# Side-chain swaps in an antibody against a plasmid stabilization protein

The site on this Planctomycetia plasmid stabilization system protein posed a problem of mixed chemistry: acidic side chains and arginines lay among aromatic rings and exposed backbone, across both helices and loops.

Target: MANLEFLPGARRELREAFDWYRQRNPAAARRFVTEVDRVTAAIAAQPDRYGWYDPPFREAILNRYPFSVIYRVDDAGDVLVVAVAHASREPGYWLDRT

Starting antibody Fv: VH: EVQLQQSGPELVQPGASVKISCKTSGYTFTKKWMHWVKQSHGKSLEWIGGIYPGNDRISYKQSFKDKATLTVDKSSSTAYMELNSLTSEDSAVYYCATGKLDYWGQGTLVTVSA VL: DILLTQSPAILSVSPGERVSFSCRASQSVFSNLHWFQQRINGSPRLLIEYATTLASGIPSRFSGSGSGTDFTLTINSVESEDIADYYCQQSFGRQSTFGSGTKLEIK

Predicted starting complex, target first:
Amino acid sequence: MANLEFLPGARRELREAFDWYRQRNPAAARRFVTEVDRVTAAIAAQPDRYGWYDPPFREAILNRYPFSVIYRVDDAGDVLVVAVAHASREPGYWLDRT
Amino acid sequence: EVQLQQSGPELVQPGASVKISCKTSGYTFTKKWMHWVKQSHGKSLEWIGGIYPGNDRISYKQSFKDKATLTVDKSSSTAYMELNSLTSEDSAVYYCATGKLDYWGQGTLVTVSA
Amino acid sequence: DILLTQSPAILSVSPGERVSFSCRASQSVFSNLHWFQQRINGSPRLLIEYATTLASGIPSRFSGSGSGTDFTLTINSVESEDIADYYCQQSFGRQSTFGSGTKLEIK
Repeated sequence: MANLEFLPGARRELREAFDWYRQRNPAAARRFVTEVDRVTAAIAAQPDRYGWYDPPFREAILNRYPFSVIYRVDDAGDVLVVAVAHASREPGYWLDRT
Repeated sequence: EVQLQQSGPELVQPGASVKISCKTSGYTFTKKWMHWVKQSHGKSLEWIGGIYPGNDRISYKQSFKDKATLTVDKSSSTAYMELNSLTSEDSAVYYCATGKLDYWGQGTLVTVSA
Repeated sequence: DILLTQSPAILSVSPGERVSFSCRASQSVFSNLHWFQQRINGSPRLLIEYATTLASGIPSRFSGSGSGTDFTLTINSVESEDIADYYCQQSFGRQSTFGSGTKLEIK
């Protein structure tokens, strides 16, 4: 299993999305977190599971939510989640996250 | 220390083109977006577009898509913006700024004289 | 495009007073709202990033609040060096936009 870490920007985006859903529909917020957990567990188990977005970045699209988990694998084989990207955002806005 | 040094003022005729440079230092040029911002006299700031030098990804505001062309020279860590078919509406100060808009160039005044 | 509406256009206060600047977004930008200061003849200067985070080197008299569509920049005790224009900017949409600005005057 690869270690998986959220960069500060990705962690902020996750909290923002969770809080937005919780204020509107708490059950949807719980399902959102469950879906993020499912996807990140799949990434940690097999980091090349999801296709390239734009090398070295890969994209895992969430089921039924307008978000993607954007990540890269570092030289040590560990996963860095760089964004929890809303579909309305400009593709690649997270490129300068390190 | 991050620095963005822009080229000097331009006085140009309508219909001409101008190319503004933004030479950078103090950070890894290929690791940050470079943005361009227009400010007409007495008016607000207007985002023009951005370029990511690491892979040459470019994003434009729709209204500038046919007006501005963004390029970079990685070897000199310099970003460029070319404005074409100039009119008096293009007279403004133009800024370059890094990814989070946390570092700004000094601005380049472009004056289009009729 | 996400429209940012700043109000009022001009604030006129005395030194030492508390002042607040309003920015309203036409749709949720979550916390992707940032505040800038621009003094006469100067380049814009980042004050607050992500609605509430004080940028590096910015005095603690500045603070930001809000999320979603309604945002506030506050100066808790205005100083003469704070004479400037203040802009909000959103980075959520595909195309970044700025508000129209609020001019701060000191009586």

All structures were computed, and every change in binding was a prediction rather than a measurement. HC and LC mark the antibody's heavy and light chains, each numbered sequentially. Each candidate was built on the incumbent, the best design so far.

## Tyrosine at LC 30 and 31, arginine at LC 92

This candidate had tyrosine in place of both LC Phe30 and Ser31, and arginine in place of LC Phe92. In CDR-L1, Phe30 had rested against target Glu16 and Trp20, and Ser31 had hydrogen-bonded to that glutamate. In CDR-L3, Phe92 had covered target His86, Ser88 and Arg89.

The swaps seemed to leave predicted affinity far lower. No reliable pose emerged, so crowding near target Glu16 and repulsion from Arg89 remained conjectures.

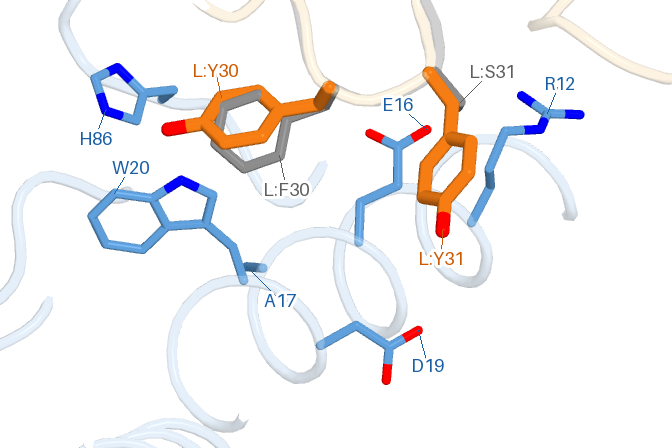
Tyrosines at LC 30 and 31 overlaid on the incumbent's pose near target Glu16 and Trp20, with old side chains gray, new ones orange and target residues blue. Dashes in these pictures mark polar contacts in a single prediction; the text counts only contacts that most of the models share.

## Aspartate at HC 52, leucine at HC 55, tyrosine at LC 92

Aspartate went in place of HC Tyr52, leucine in place of HC Asn55, and tyrosine in place of LC Phe92, beside target Arg89. In CDR-H2, Tyr52 had touched target Leu95 and Asp96 and hydrogen-bonded to the Leu95 backbone, while Asn55 had bonded to target Asp54.

Against the incumbent, the candidate was predicted to bind far more weakly. Its placement was uncertain; losing the CDR-H2 hydrogen bonds may have contributed.

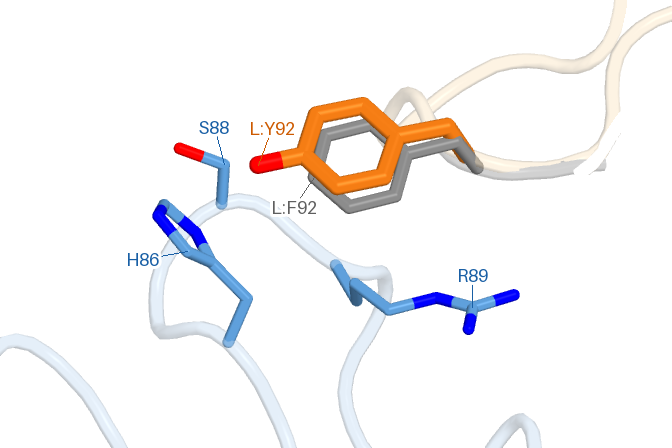
Tyrosine in place of LC Phe92, overlaid near target His86, Ser88 and Arg89.

## Glutamine at HC 100, glutamate at LC 92, lysine at LC 94

Glutamine stood in place of HC Lys100, glutamate in place of LC Phe92, and lysine in place of LC Arg94. Lys100, in CDR-H3, had made no lasting contact; Phe92 had lain against target His86, Ser88 and Arg89, and Arg94 against target Glu90.

The computed verdict was stabilizing for binding, and all three swaps were kept. LC Glu92 formed a salt bridge and a backbone hydrogen bond with target Arg89, LC Lys94 lay along target Ser88, Arg89 and Glu90, and HC Gln100 stayed unengaged. HC Trp33 and LC Ser31 gained backbone hydrogen bonds to target Asp96 and Glu16, respectively, while HC Arg57 lost its packing against target Pro91 and LC Asn32 its bond to Arg89. Charge pairing plausibly helped, although no swap was isolated.

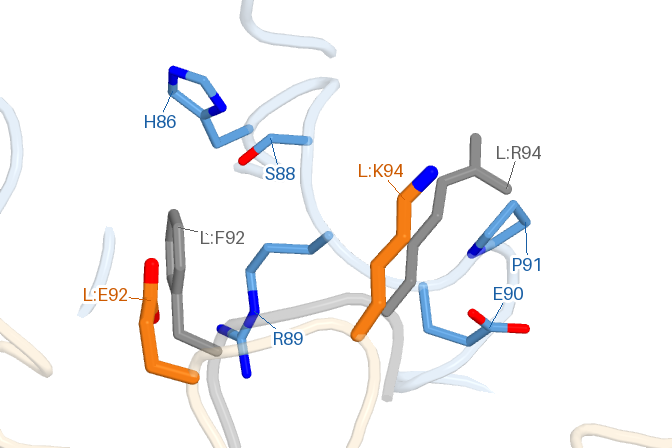
Glutamate at LC 92 and lysine at LC 94, with target Ser88, Arg89 and Glu90.

## Lysine at HC 102, arginine at LC 32, phenylalanine at LC 92

The swaps were lysine in place of HC Asp102, arginine in place of LC Asn32, and phenylalanine in place of LC Glu92. Asp102 had lacked a steady partner, Asn32 had grazed target Glu16 and Arg89, and Glu92 had held the salt bridge.

Predicted affinity turned out far lower, with no dependable pose. Removing an acid while adding a positive charge near target Arg89 was a likely cause.

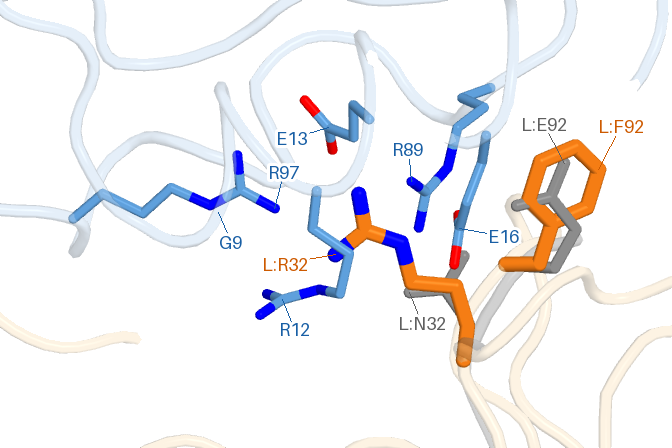
Arginine at LC 32 and phenylalanine at LC 92, overlaid near target Glu16 and Arg89.

## Asparagine at LC 96

Asparagine went in place of LC Ser96, a CDR-L3 residue without persistent target contact.

Modelled binding was roughly on par with the incumbent's, and serine stayed. Asparagine found no partner either, which probably explained the indifference.

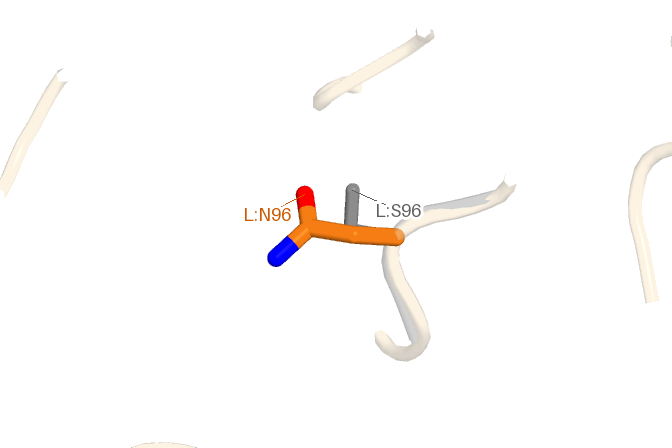
Asparagine in place of LC Ser96, with no target residue close enough to draw.

## Alanine at HC 52, leucine at LC 30, tryptophan at LC 32

This candidate carried alanine in place of HC Tyr52, leucine in place of LC Phe30, and tryptophan in place of LC Asn32. Tyr52 had engaged target Leu95 and Asp96, Phe30 had met target Glu16 and Trp20, and Asn32 had skimmed target Glu16 and Arg89.

The mutant was expected to bind far less avidly than the incumbent. It could not be placed reliably, perhaps because two contacting rings were lost and a bulky one added elsewhere.

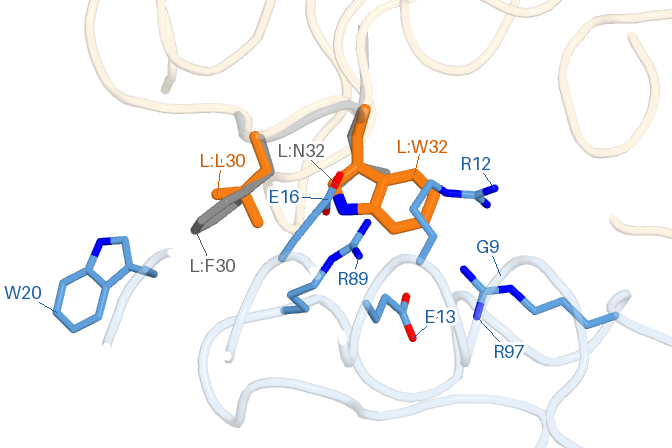
Leucine at LC 30 and tryptophan at LC 32, overlaid near target Glu16, Trp20 and Arg89.

## Serine at HC 55

Serine stood in place of HC Asn55, which had hydrogen-bonded to target Asp54.

The swap appeared to leave predicted affinity about where it was, and was not adopted. The shorter serine only brushed target Asp54 and Leu95, suggesting that the bond had been worth little.

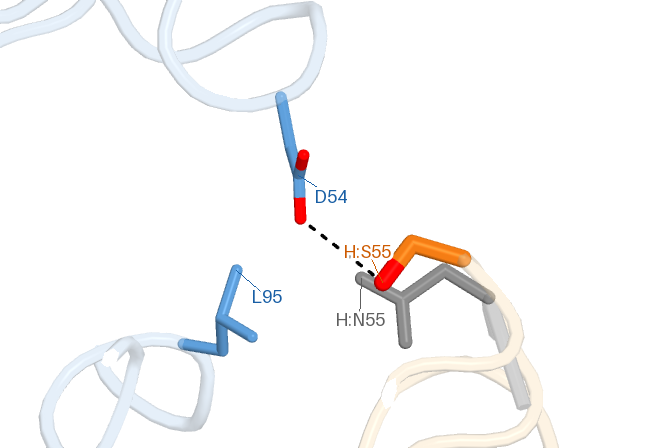
Serine in place of HC Asn55, with target Asp54 and Leu95.

## Glutamate at LC 95

Glutamate went in place of LC Gln95, which had no regular contact with the target from its position in CDR-L3.

Set against the incumbent, this candidate was predicted to bind tighter, and replaced it. Glutamate made no steady contact either, so contacts did not explain the gain. Longer-range electrostatics or an effect on loop shape were possibilities.

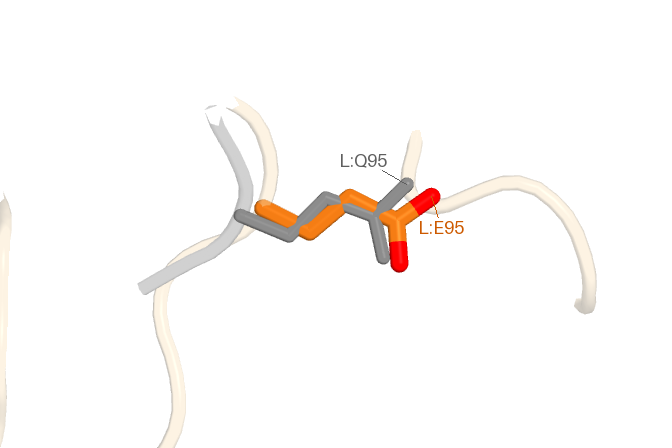
Glutamate in place of LC Gln95, with no target residue near enough to show.

## Tryptophan at HC 59 and LC 92, aspartate at HC 99

Tryptophan stood in place of both HC Ser59 and LC Glu92, and aspartate in place of HC Gly99. Ser59 had hydrogen-bonded to target Glu90, Glu92 had paired with target Arg89, and Gly99 had just reached target Asp96.

The combination was computed to be strongly destabilizing for binding, and its pose was unresolved. Added bulk, the lost salt bridge or an acid facing target Asp96 could each have hurt.

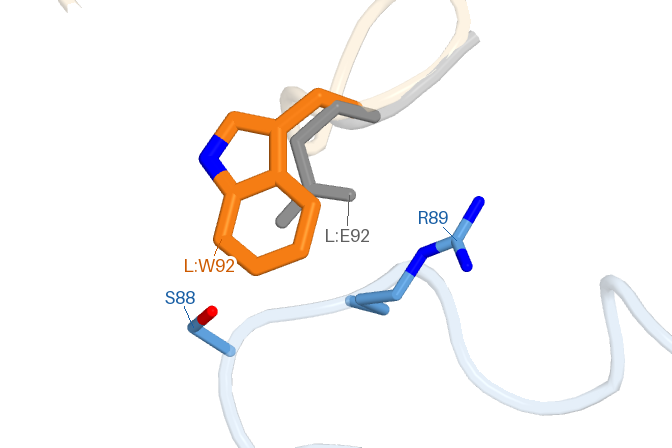
Tryptophan in place of LC Glu92, overlaid near target Ser88 and Arg89.

## Phenylalanine at HC 52

Phenylalanine went in place of HC Tyr52, which had hydrogen-bonded to the backbone of target Leu95 and leaned on Leu95 and Asp96.

Predicted affinity came out far lower. The ring still touched both residues, but the hydrogen bond vanished and the pose shifted. Since phenylalanine lacks only the hydroxyl, that group probably anchored the loop.

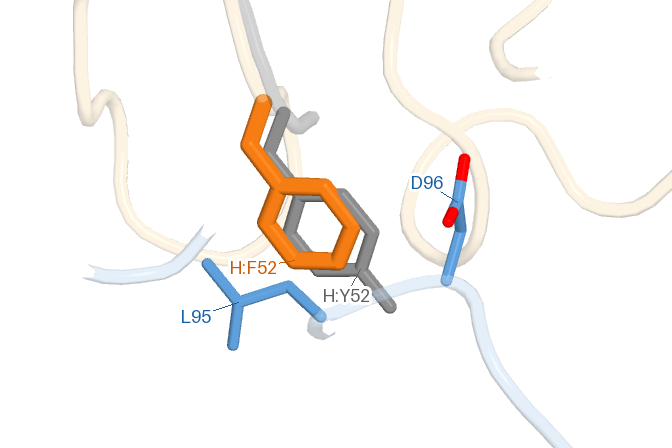
Phenylalanine in place of HC Tyr52, with target Leu95 and Asp96.

## Arginine at HC 52, asparagine at HC 57, aspartate at LC 32

The candidate had arginine in place of HC Tyr52, asparagine in place of HC Arg57, and aspartate in place of LC Asn32. Tyr52 had held target Leu95, Arg57 had returned to target Pro91, and Asn32 had lightly touched target Arg89.

Modelled binding was far worse than the incumbent's, without a trustworthy pose. Losing the tyrosine may have sufficed, leaving the other swaps hard to judge.

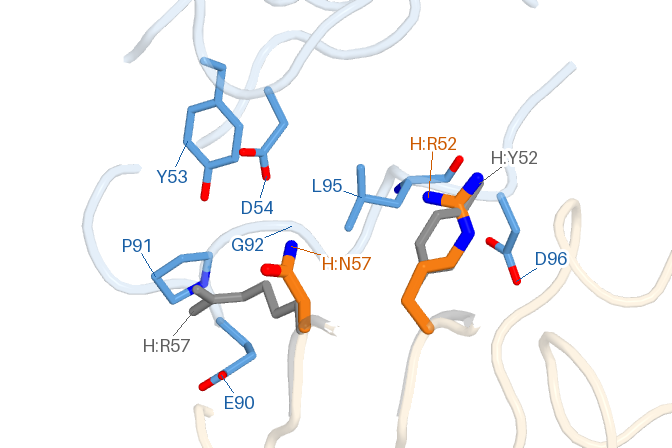
Arginine at HC 52 and asparagine at HC 57, overlaid near target Pro91, Leu95 and Asp96.

## Asparagine at HC 52, phenylalanine at LC 50, leucine at LC 94

Asparagine went in place of HC Tyr52, the partner of target Leu95, phenylalanine in place of LC Tyr50, and leucine in place of LC Lys94. Tyr50, in CDR-L2, had rested on target Arg12, and Lys94 on target Arg89 and Glu90.

This mutant was expected to hold the target far less avidly. No clear pose emerged, and the missing HC tyrosine again confounded interpretation.

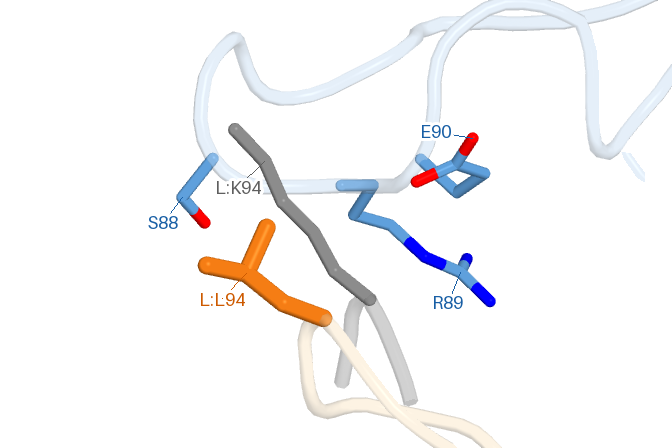
Leucine in place of LC Lys94, overlaid near target Ser88, Arg89 and Glu90.

## Leucine at LC 94

Leucine alone stood in place of LC Lys94, the neighbour of target Arg89 and Glu90.

The swap seemed to leave predicted affinity far lower, with no settled pose. Arginine and lysine had both been accommodated here, so a long, positive side chain probably suited the surroundings of target Glu90 better than a branched hydrocarbon.

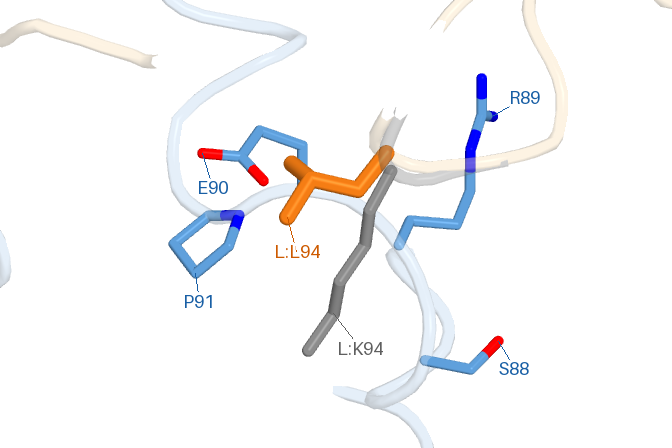
Leucine at LC 94, overlaid near target Arg89, Glu90 and Pro91.

## Serine at HC 55, lysine at HC 102, phenylalanine at LC 33

The swaps were serine in place of HC Asn55, lysine in place of HC Asp102, and phenylalanine in place of LC Leu33. Only Asn55 had made steady contact, bonding to target Asp54.

Compared with the incumbent, the candidate was predicted to bind tighter, and all three swaps were kept. Ser55 grazed target Asp54, while the other two remained unengaged. HC Arg57 gained packing and a hydrogen bond with target Tyr53, and HC Gln100 met target Asp96 as HC Tyr52 left it. Serine alone had been about neutral, so the other swaps may have helped indirectly by repositioning loops.

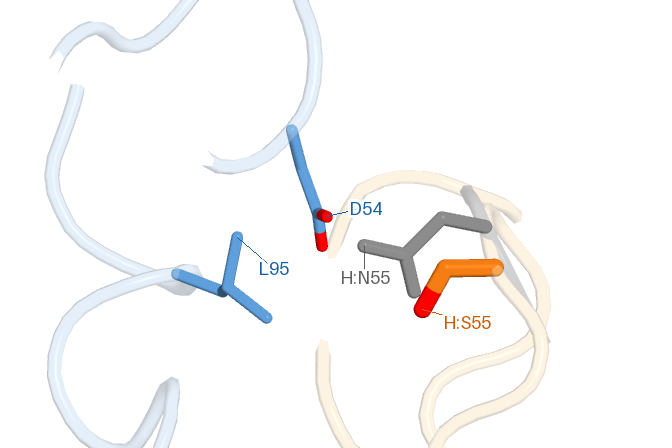
Serine in place of HC Asn55, beside target Asp54 and Leu95.

## Phenylalanine at HC 52, glycine at HC 55, glutamine at HC 57

Phenylalanine went in place of HC Tyr52, glycine in place of HC Ser55, and glutamine in place of HC Arg57. Tyr52 had bonded to target Leu95, Ser55 had brushed target Asp54, and Arg57 had engaged target Tyr53 and formed a salt bridge with Asp54.

The computed verdict was strongly destabilizing for binding. No pose was convincing; losing the hydroxyl was a likely cause, possibly compounded by the missing arginine.

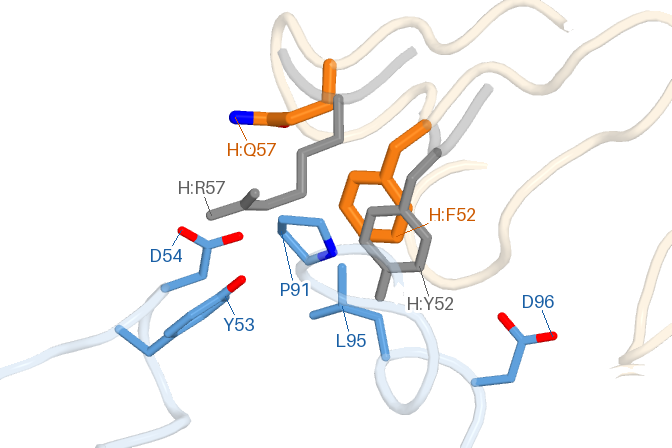
Phenylalanine at HC 52 and glutamine at HC 57, overlaid near target Tyr53, Asp54 and Leu95.

## What the predictions favored

The best design carried HC Ser55, Gln100 and Lys102 with LC Phe33, Glu92, Lys94 and Glu95. It was predicted to bind far better than the start, with a confidently modelled interface.

Its sequence: VH: EVQLQQSGPELVQPGASVKISCKTSGYTFTKKWMHWVKQSHGKSLEWIGGIYPGSDRISYKQSFKDKATLTVDKSSSTAYMELNSLTSEDSAVYYCATGQLKYWGQGTLVTVSA VL: DILLTQSPAILSVSPGERVSFSCRASQSVFSNFHWFQQRINGSPRLLIEYATTLASGIPSRFSGSGSGTDFTLTINSVESEDIADYYCQQSEGKESTFGSGTKLEIK

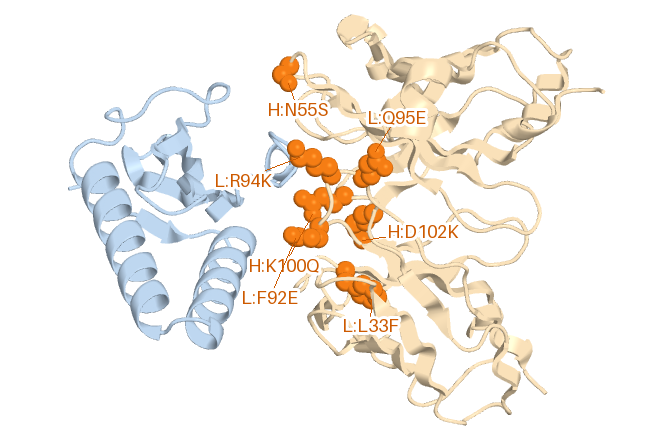
The final complex, with the target pale blue, the binder pale orange and side chains differing from the start as orange spheres.

The predictions most clearly favored tyrosine at HC 52, bonded to the target Leu95 backbone, and a long, positive side chain at LC 94, beside target Arg89 and Glu90. Combined swaps also supported an acid at LC 92 facing target Arg89, while glutamate at LC 95 helped without steady contact.

The remaining interface, never tested singly, used aromatics at HC 33 (target Gly92, Leu95 and Asp96), LC 30 (target Glu16 and Trp20) and LC 50 (target Arg12). Serines at HC 59, LC 31 and LC 91 hydrogen-bonded to target Glu90, Glu16 and Arg89, respectively, the last through backbone, and HC Arg57 met target Tyr53 and Asp54. The predictions disfavored removing the HC 52 hydroxyl, putting leucine at LC 94 and, less certainly, adding bulk or positive charge at LC 32 or 92.